Researcher: What surface does this 82-residue minibinder cover on its target, a DUF4439 domain-containing protein from Actinomycetota?

Target: MTVTDALTAAIRAEDAAIFTYGVLTAFTRNDVRSQVAVDIAAHRVLRRSLAESLTKAGGQVPTPAAGYRLPQQVTDVRSAGSAAVRAEEDAATAYRALVEQAESDQLRQTGVEGLTDSAVRAAYWRGVAGISPTVVAVPGDPRIK

Starting binder: HLTVEEAKRIFEEEKEKLIELAKKSPIGDPELSEILDVHVILLTQAASLPFDPSEELRESIRANKEKLDRMMEEYKEKLERS

Predicted complex (target, then binder):
Amino acid sequence: MTVTDALTAAIRAEDAAIFTYGVLTAFTRNDVRSQVAVDIAAHRVLRRSLAESLTKAGGQVPTPAAGYRLPQQVTDVRSAGSAAVRAEEDAATAYRALVEQAESDQLRQTGVEGLTDSAVRAAYWRGVAGISPTVVAVPGDPRIK
Amino acid sequence: HLTVEEAKRIFEEEKEKLIELAKKSPIGDPELSEILDVHVILLTQAASLPFDPSEELRESIRANKEKLDRMMEEYKEKLERS
């Protein structure tokens, strides 16, 4: 995978996230709807930054798809939360690949920040979806000690 | 006695260390990828903390932070030797 491929994948993940949050607005209220607005704005900023980086690297910025397939039909706040989790997990995967392939300090920083921010957003939306936090063992470490 | 706010502060500090480490790593280094995995797990736990987290969850966060710190320090030393 090249850095141009990683940037393209990150932009596609951001476009899918922007679409997902657009759908979620109709199924959320109060503080949760405010969080939708915050999150979609963050993704729009990231998409713009990645597009600028891809253009500078000589790549062609992909056009957003007309729509995206969600993991399930969004019908309520819980399924809205699940859709957001999936979008953030996909974005995190793209940013991890970007960190691994980036050649510049700026893109490596962008990748770590994008990965970190998606993990935080996914944690919020797991709460909305009713997904409980778990004790998770890391690779090579079933709780370490 | 790990609070949500303390966990988030620790994580922002770990994020800054991770950014600096990522800037020094070789392209496609699987050791950095492993560090990123541990970072995401720890961050997910900290960002998901309930008001009264179980002792098991608190201990898991402590252990993951210790693992992450050790992994990053060892990797930093390895990069300095290269």
């Amino acid at each position: 995978m090249t850095v141009t491929d990683a940037l393209t994948a990150a932009i596609r993940a951001e476009d899918a996230a922007i679409f997902t949050y657009g759908v979620l607005t109709a199924f959320t209220r109060n503080d949760v709807r405010s969080q939708v607005a915050v999150d979609i704005a963050a993704h729009r900023v990231l998409r713009r930054s990645l597009a600028e980086s891809l253009t500078k690297a000589g790549g062609q910025v992909p056009t957003p798809a007309a729509g995206y397939r969600l993991p399930q039909q969004v019908t309520d706040v819980r399924s809205a939360g699940s859709a957001a989790v999936r979008a953030e997990e996909d974005a995190a995967t793209a940013y991890r690949a970007l960190v691994e392939q980036a050649e510049s300090d700026q893109l490596r920083q962008t990748g770590v920040e994008g990965l970190t921010d998606s993990a935080v957003r996914a944690a919020y939306w797991r709460g909305v979806a009713g997904i409980s936090p778990t004790v998770v063992a890391v690779p090579g470490d079933p709780r370490i000690k | 006695h790990l609070t949500v706010e303390e966990a988030k502060r620790i994580f922002e500090e770990e994020k800054e260390k991770l950014i600096e480490l990522a800037k020094k790593s070789p392209i496609g280094d699987p050791e950095l990828s492993e560090i990123l995995d541990v970072h995401v797990i720890l961050l997910t736990q900290a960002a998901s903390l309930p008001f009264d987290p179980s002792e098991e969850l608190r201990e898991s966060i402590r252990a993951n932070k210790e693992k992450l710190d050790r992994m990053m320090e060892e990797y930093k030393e390895k990069l300095e030797r290269s």

Modeller: A mostly helical face, where the target's nonpolar V99, V112, L115 and V120 lie among charged residues such as R96, E100 and R108. All structures and binding outcomes here are computed, not measured.

Researcher: Each round is compared with the baseline, the best design so far. Does I19Y enhance binding?

Modeller: No, predicted binding falls sharply. In binder helix 1, isoleucine rests against target Q109, V112 and E113. Tyrosine keeps only V112, and binder K23 loses its hydrogen bonds, suggesting the ring fits poorly.

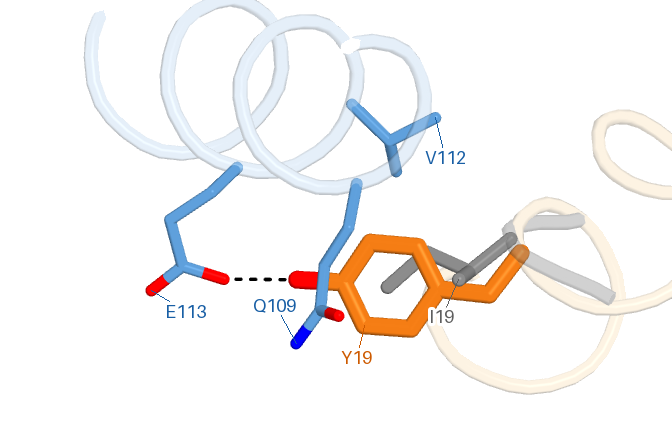
I19Y, with the old side chain gray, the new one orange, and target Q109, V112 and E113 blue. Dashes in these pictures mark polar contacts in a single prediction; the discussion ignores those that don't recur across predictions.

Researcher: Will the target be bound less tightly after P26N?

Modeller: Yes, less tightly, as modelled. The loop proline only grazes target R108, and asparagine makes no lasting contact. Binder K23 and I27 each lose a contact, so proline's rigidity may position its neighbours.

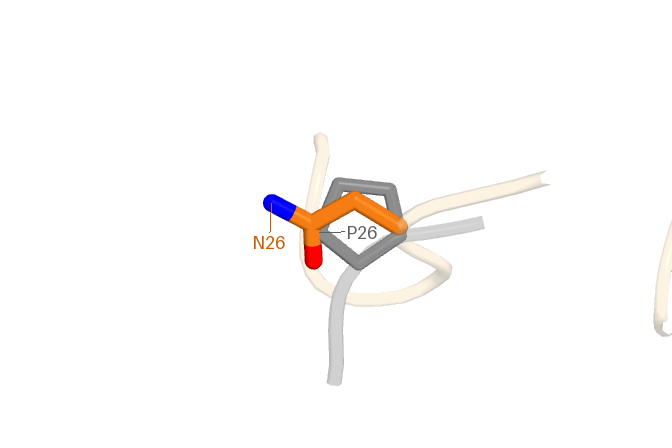
P26N, with no target residue near enough to draw.

Researcher: Do I27T and E66D push affinity up or down?

Modeller: Neither, the prediction suggests. In the loop, threonine trades packing against target E103 for a hydrogen bond to R108, perhaps an even exchange. Binder position 66, in helix 3, stays off the interface.

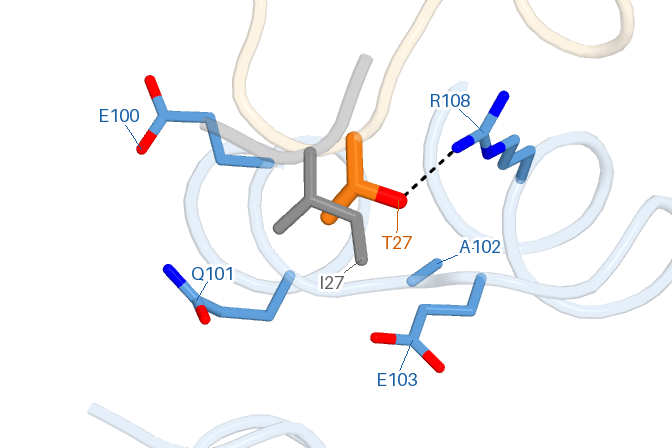
I27T beside target Q101, E103 and R108.

Researcher: Should I prioritize L18V with K23V?

Modeller: Yes, predicted binding rises, and this becomes the baseline. The helix 1 valines keep the packing against target V112 and D105, respectively, though lysine's hydrogen bonds disappear. Binder S25 gains a hydrogen bond to target R108, and binder F51 meets target Y124 and G127. Neither mutation can be credited alone.

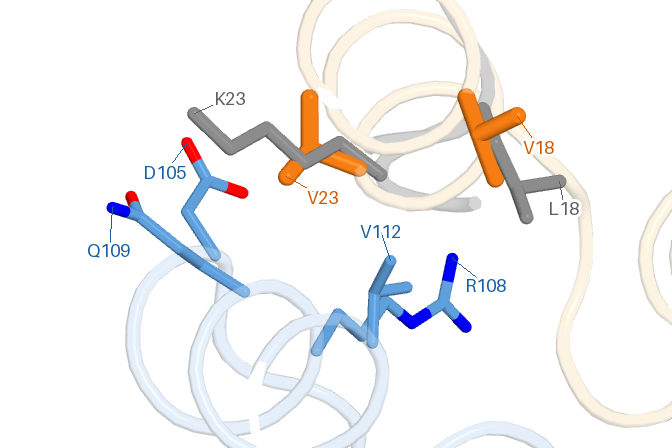
L18V and K23V with target D105, R108, Q109 and V112.

Researcher: How would you describe the impact of S48F with D52L?

Modeller: Negligible, by prediction. On helix 2, phenylalanine covers target V120, A123, Y124 and V135, where serine made little contact, and the loop leucine brushes V135. The binder shifts and S25 loses a hydrogen bond, possibly offsetting the gains.

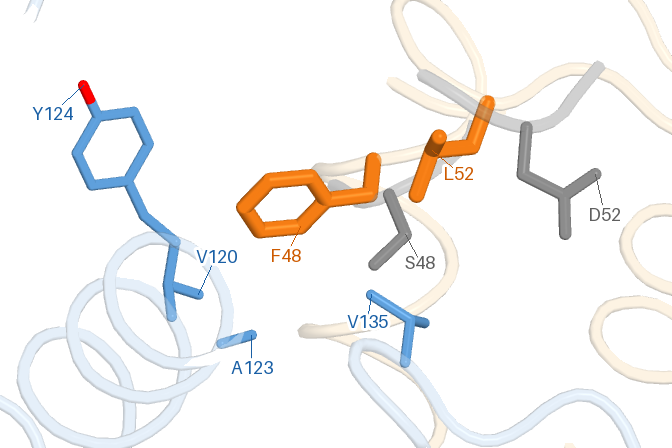
S48F and D52L near target V120, A123, Y124 and V135, with the old binder overlaid on the new pose.

Researcher: Do A22V and S48D strengthen the binder's hold?

Modeller: No, the modelled hold is much weaker. Valine adds bulk against target R108 and V112, aspartate puts charge against nonpolar target A123, and binder L36 and F51 lose packing. Either mutation could be responsible.

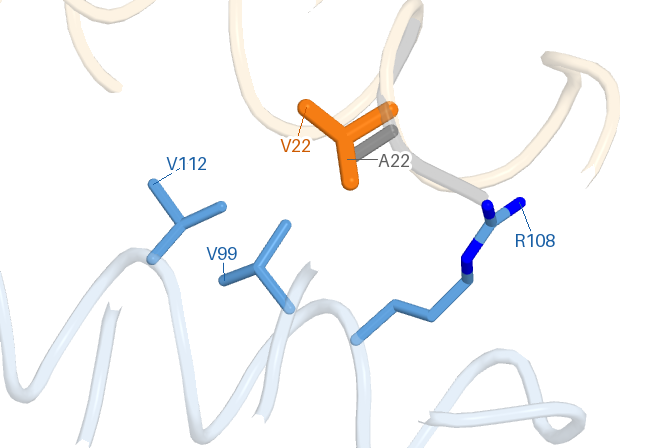
A22V among target V99, R108 and V112.

Researcher: Does F51Y enhance binding?

Modeller: No, it greatly reduces predicted binding. Phenylalanine, ending helix 2, lies against target Y124, G127 and V128, whereas tyrosine finds no stable contact. That largely nonpolar patch may not accommodate the hydroxyl.

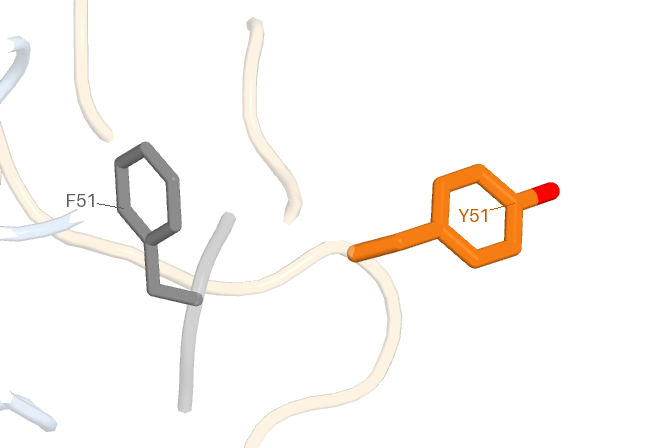
F51Y, with the old binder overlaid on the new pose and no target residue within drawing range.

Researcher: Will the target be held less tightly after L36F?

Modeller: Yes, far less tightly in the prediction. This helix 2 leucine sits against target V99 and L115, and phenylalanine also reaches R96 and V112. Those contacts don't explain the loss, though crowding might.

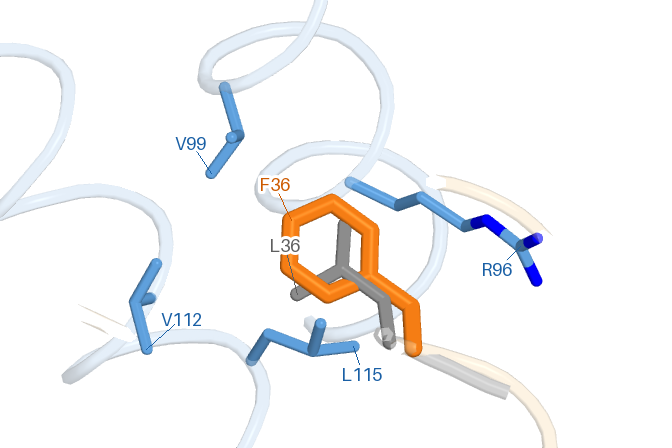
L36F among target R96, V99, V112 and L115.

Researcher: Does A22D move affinity up or down?

Modeller: Far down, as computed. Aspartate keeps the backbone hydrogen bond to target R108 and adds a salt bridge, but binder G28 loses its backbone bond to target E100. Fitting a charge here may disturb the loop.

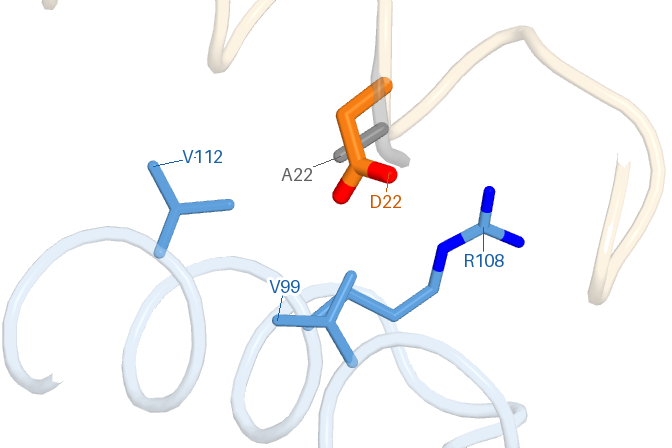
A22D beside target V99, R108 and V112.

Researcher: Should S25T with F51I be a priority?

Modeller: No, expected binding falls. Threonine preserves the loop's hydrogen bonds to target R108, while isoleucine loses phenylalanine's whole patch. That points to F51I without isolating it.

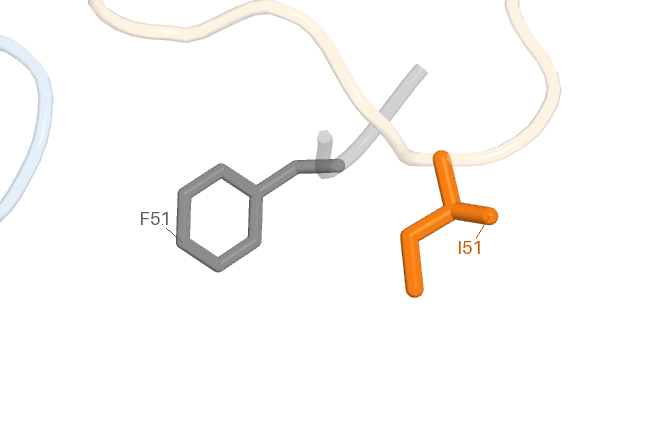
F51I, with the old binder overlaid on the new pose and no target residue near enough to show.

Researcher: What impact do S33K and V40L have?

Modeller: A strongly negative predicted one. On helix 2, lysine gives up serine's hydrogen bond to target E100 and brings positive charge near target R96. Leucine loses valine's packing against target L115 and P139, merely skimming A119. Either could hurt.

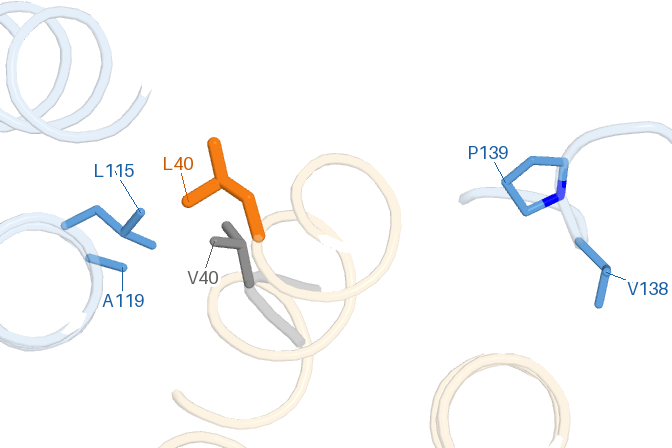
V40L with target L115, A119, V138 and P139.

Researcher: Do I27F and L36P strengthen the hold?

Modeller: No, predicted binding is far weaker. The binder cannot be placed reliably, so its new contacts are unknown. Proline may disrupt helix 2 where leucine met target V99 and L115, but I27F could contribute.

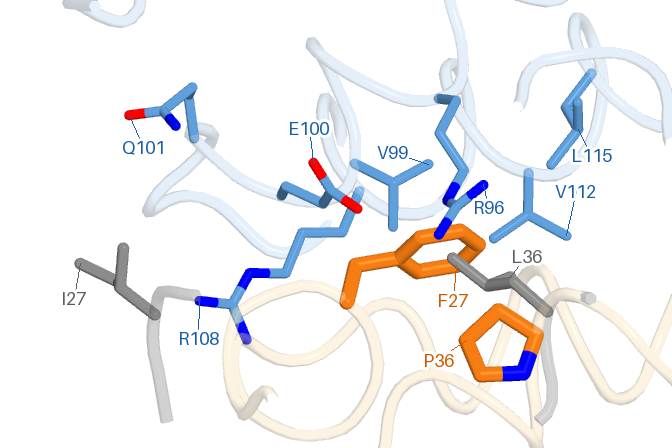
I27F and L36P overlaid on the earlier pose, near target V99, Q101 and L115.

Researcher: Does L43V enhance binding?

Modeller: Yes, predicted binding improves, and the mutation joins the baseline. This helix 2 position keeps target T116 and adds A119. Binder F11 now packs against T116 too, and binder H39 switches from packing to hydrogen bonding with it. The shorter side chain may let the helices settle closer.

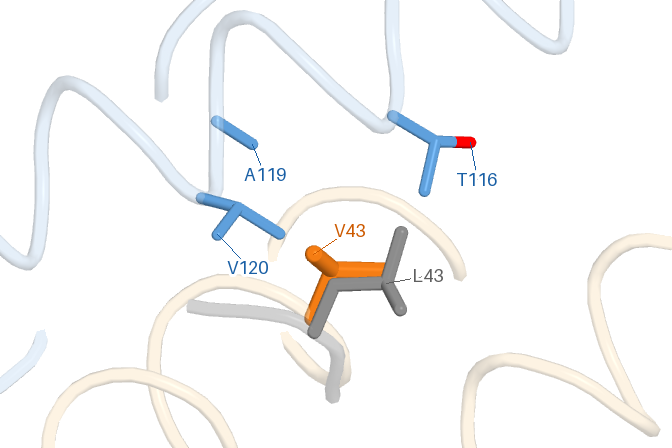
L43V against target T116, A119 and V120.

Researcher: Will binding be looser after V23I?

Modeller: No, about equally tight, as modelled. Both side chains meet target D105, and an added backbone hydrogen bond to target R108 brings no evident benefit.

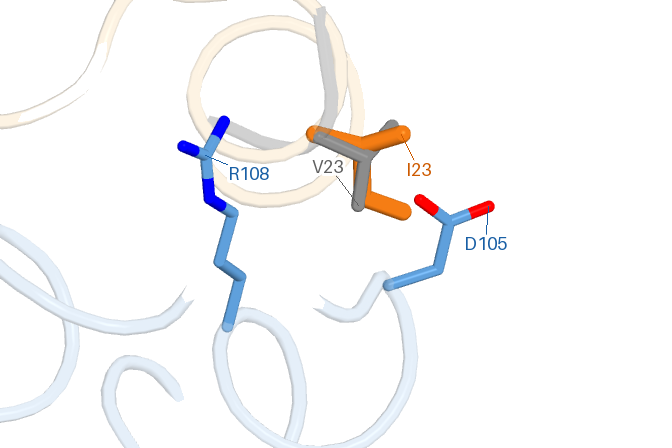
V23I beside target D105 and R108.

Researcher: Does I41V push affinity up or down?

Modeller: Neither, by prediction. Isoleucine has no lasting contact from this helix 2 position, while valine reaches target V135, apparently a peripheral gain.

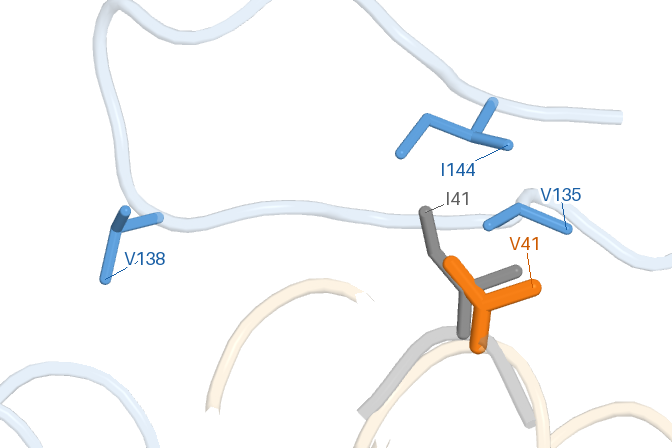
I41V near target V135, V138 and I144.

Researcher: Should I prioritize G28F?

Modeller: There is no particular reason, since computed binding is similar. Packing against target V99 and E100 replaces the loop's backbone bond to E100. The binder shifts, gaining contacts with target R96 while shedding others, which may balance out.

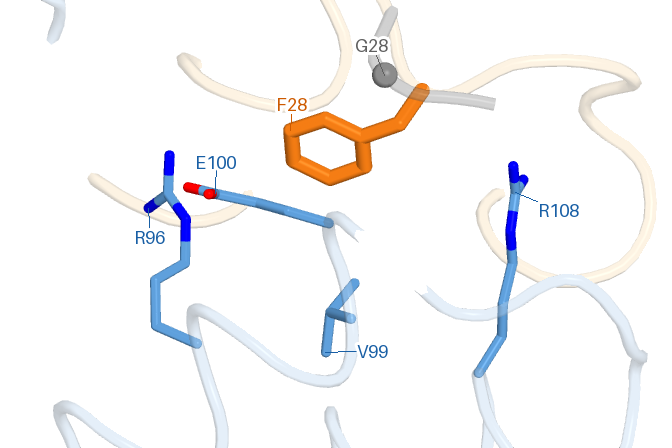
G28F near target R96, V99 and E100, with the old binder overlaid on the new pose.

Researcher: How would you describe the impact of A22V with V23K?

Modeller: Most likely negligible, the prediction says. Valine adds packing against target V99, R108 and V112, and lysine hydrogen bonds to target Q109. Valine can therefore fit, so the earlier drop may reflect S48D or the different surrounding sequence.

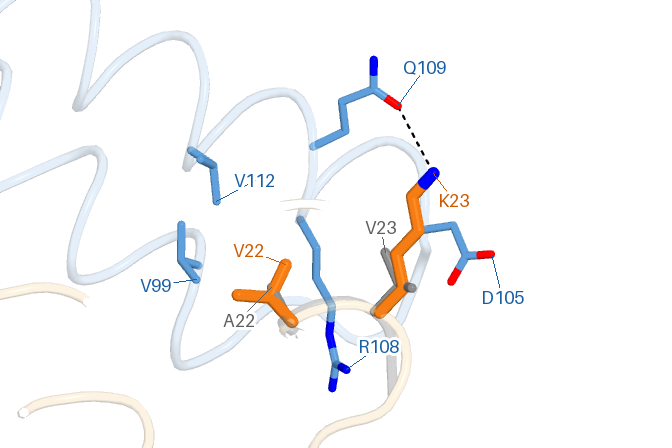
A22V and V23K with target V99, D105, R108, Q109 and V112.

Researcher: Do I27T and D37E strengthen the hold?

Modeller: No, modelled binding stays roughly level. Threonine keeps the loop's packing and adds a hydrogen bond to target R108. On helix 2, glutamate moves the salt bridge from target R96 to R143 but approaches the target's negative D141, perhaps cancelling any gain.

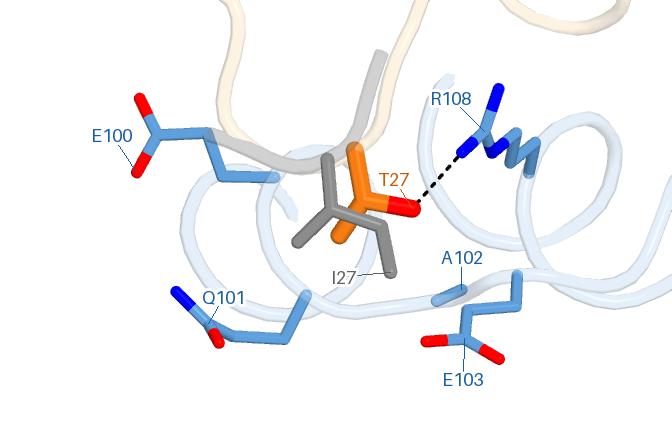
I27T with target Q101, E103 and R108.

Researcher: Do S33M and I41M enhance binding?

Modeller: No, predicted binding is essentially unaltered. Binder M33 replaces a hydrogen bond to target E100 with packing against R96 and E100, plausibly a fair trade. Binder M41 only brushes target A137.

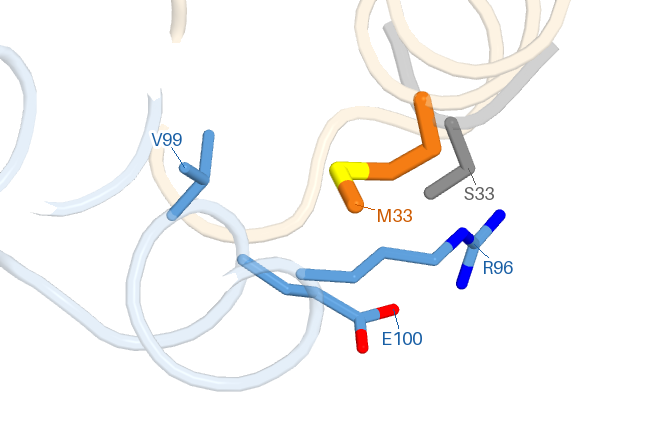
S33M beside target R96, V99 and E100.

Researcher: Which design is best overall?

Modeller: The one carrying L18V, K23V and L43V, predicted to bind far better than the start, with a confidently modelled interface.

Its sequence: HLTVEEAKRIFEEEKEKVIELAVKSPIGDPELSEILDVHVILVTQAASLPFDPSEELRESIRANKEKLDRMMEEYKEKLERS

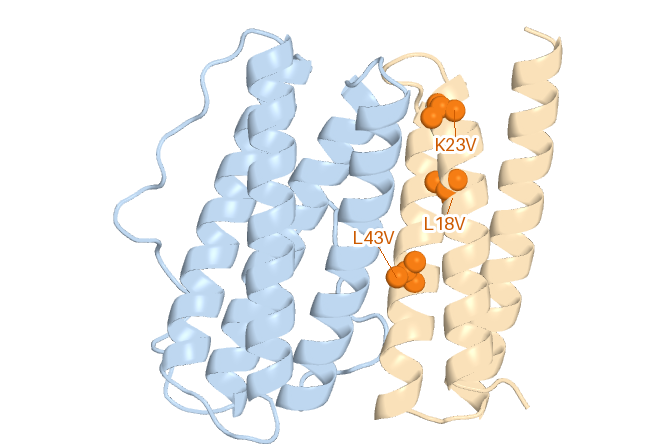
The final complex, with the target pale blue, the binder pale orange and side chains differing from the start as orange spheres.

Researcher: What does this target want from a binder?

Modeller: The predictions favor compact nonpolar side chains along its helical face: binder V18 and I19 on target V112, binder L36 and V40 around target L115, and binder V43 on target T116 and A119. They also favor phenylalanine at binder position 51, against target Y124, G127 and V128.

Among the polar contacts, binder A22 and S25 hydrogen bond to target R108, and binder H39 to target T116. Proline is preferred over asparagine at binder position 26, while positions 23, 27, 28, 33, 37 and 41 tolerate some variation.

The predictions argue against the aromatic replacements at binder positions 19 and 36, aspartate at 22 and tyrosine at 51. Paired mutations also cast doubt on K33, P36, L40, D48 and I51 in the binder. Extra contacts alone do not reliably improve predicted binding, and a side chain's fit seems to matter more.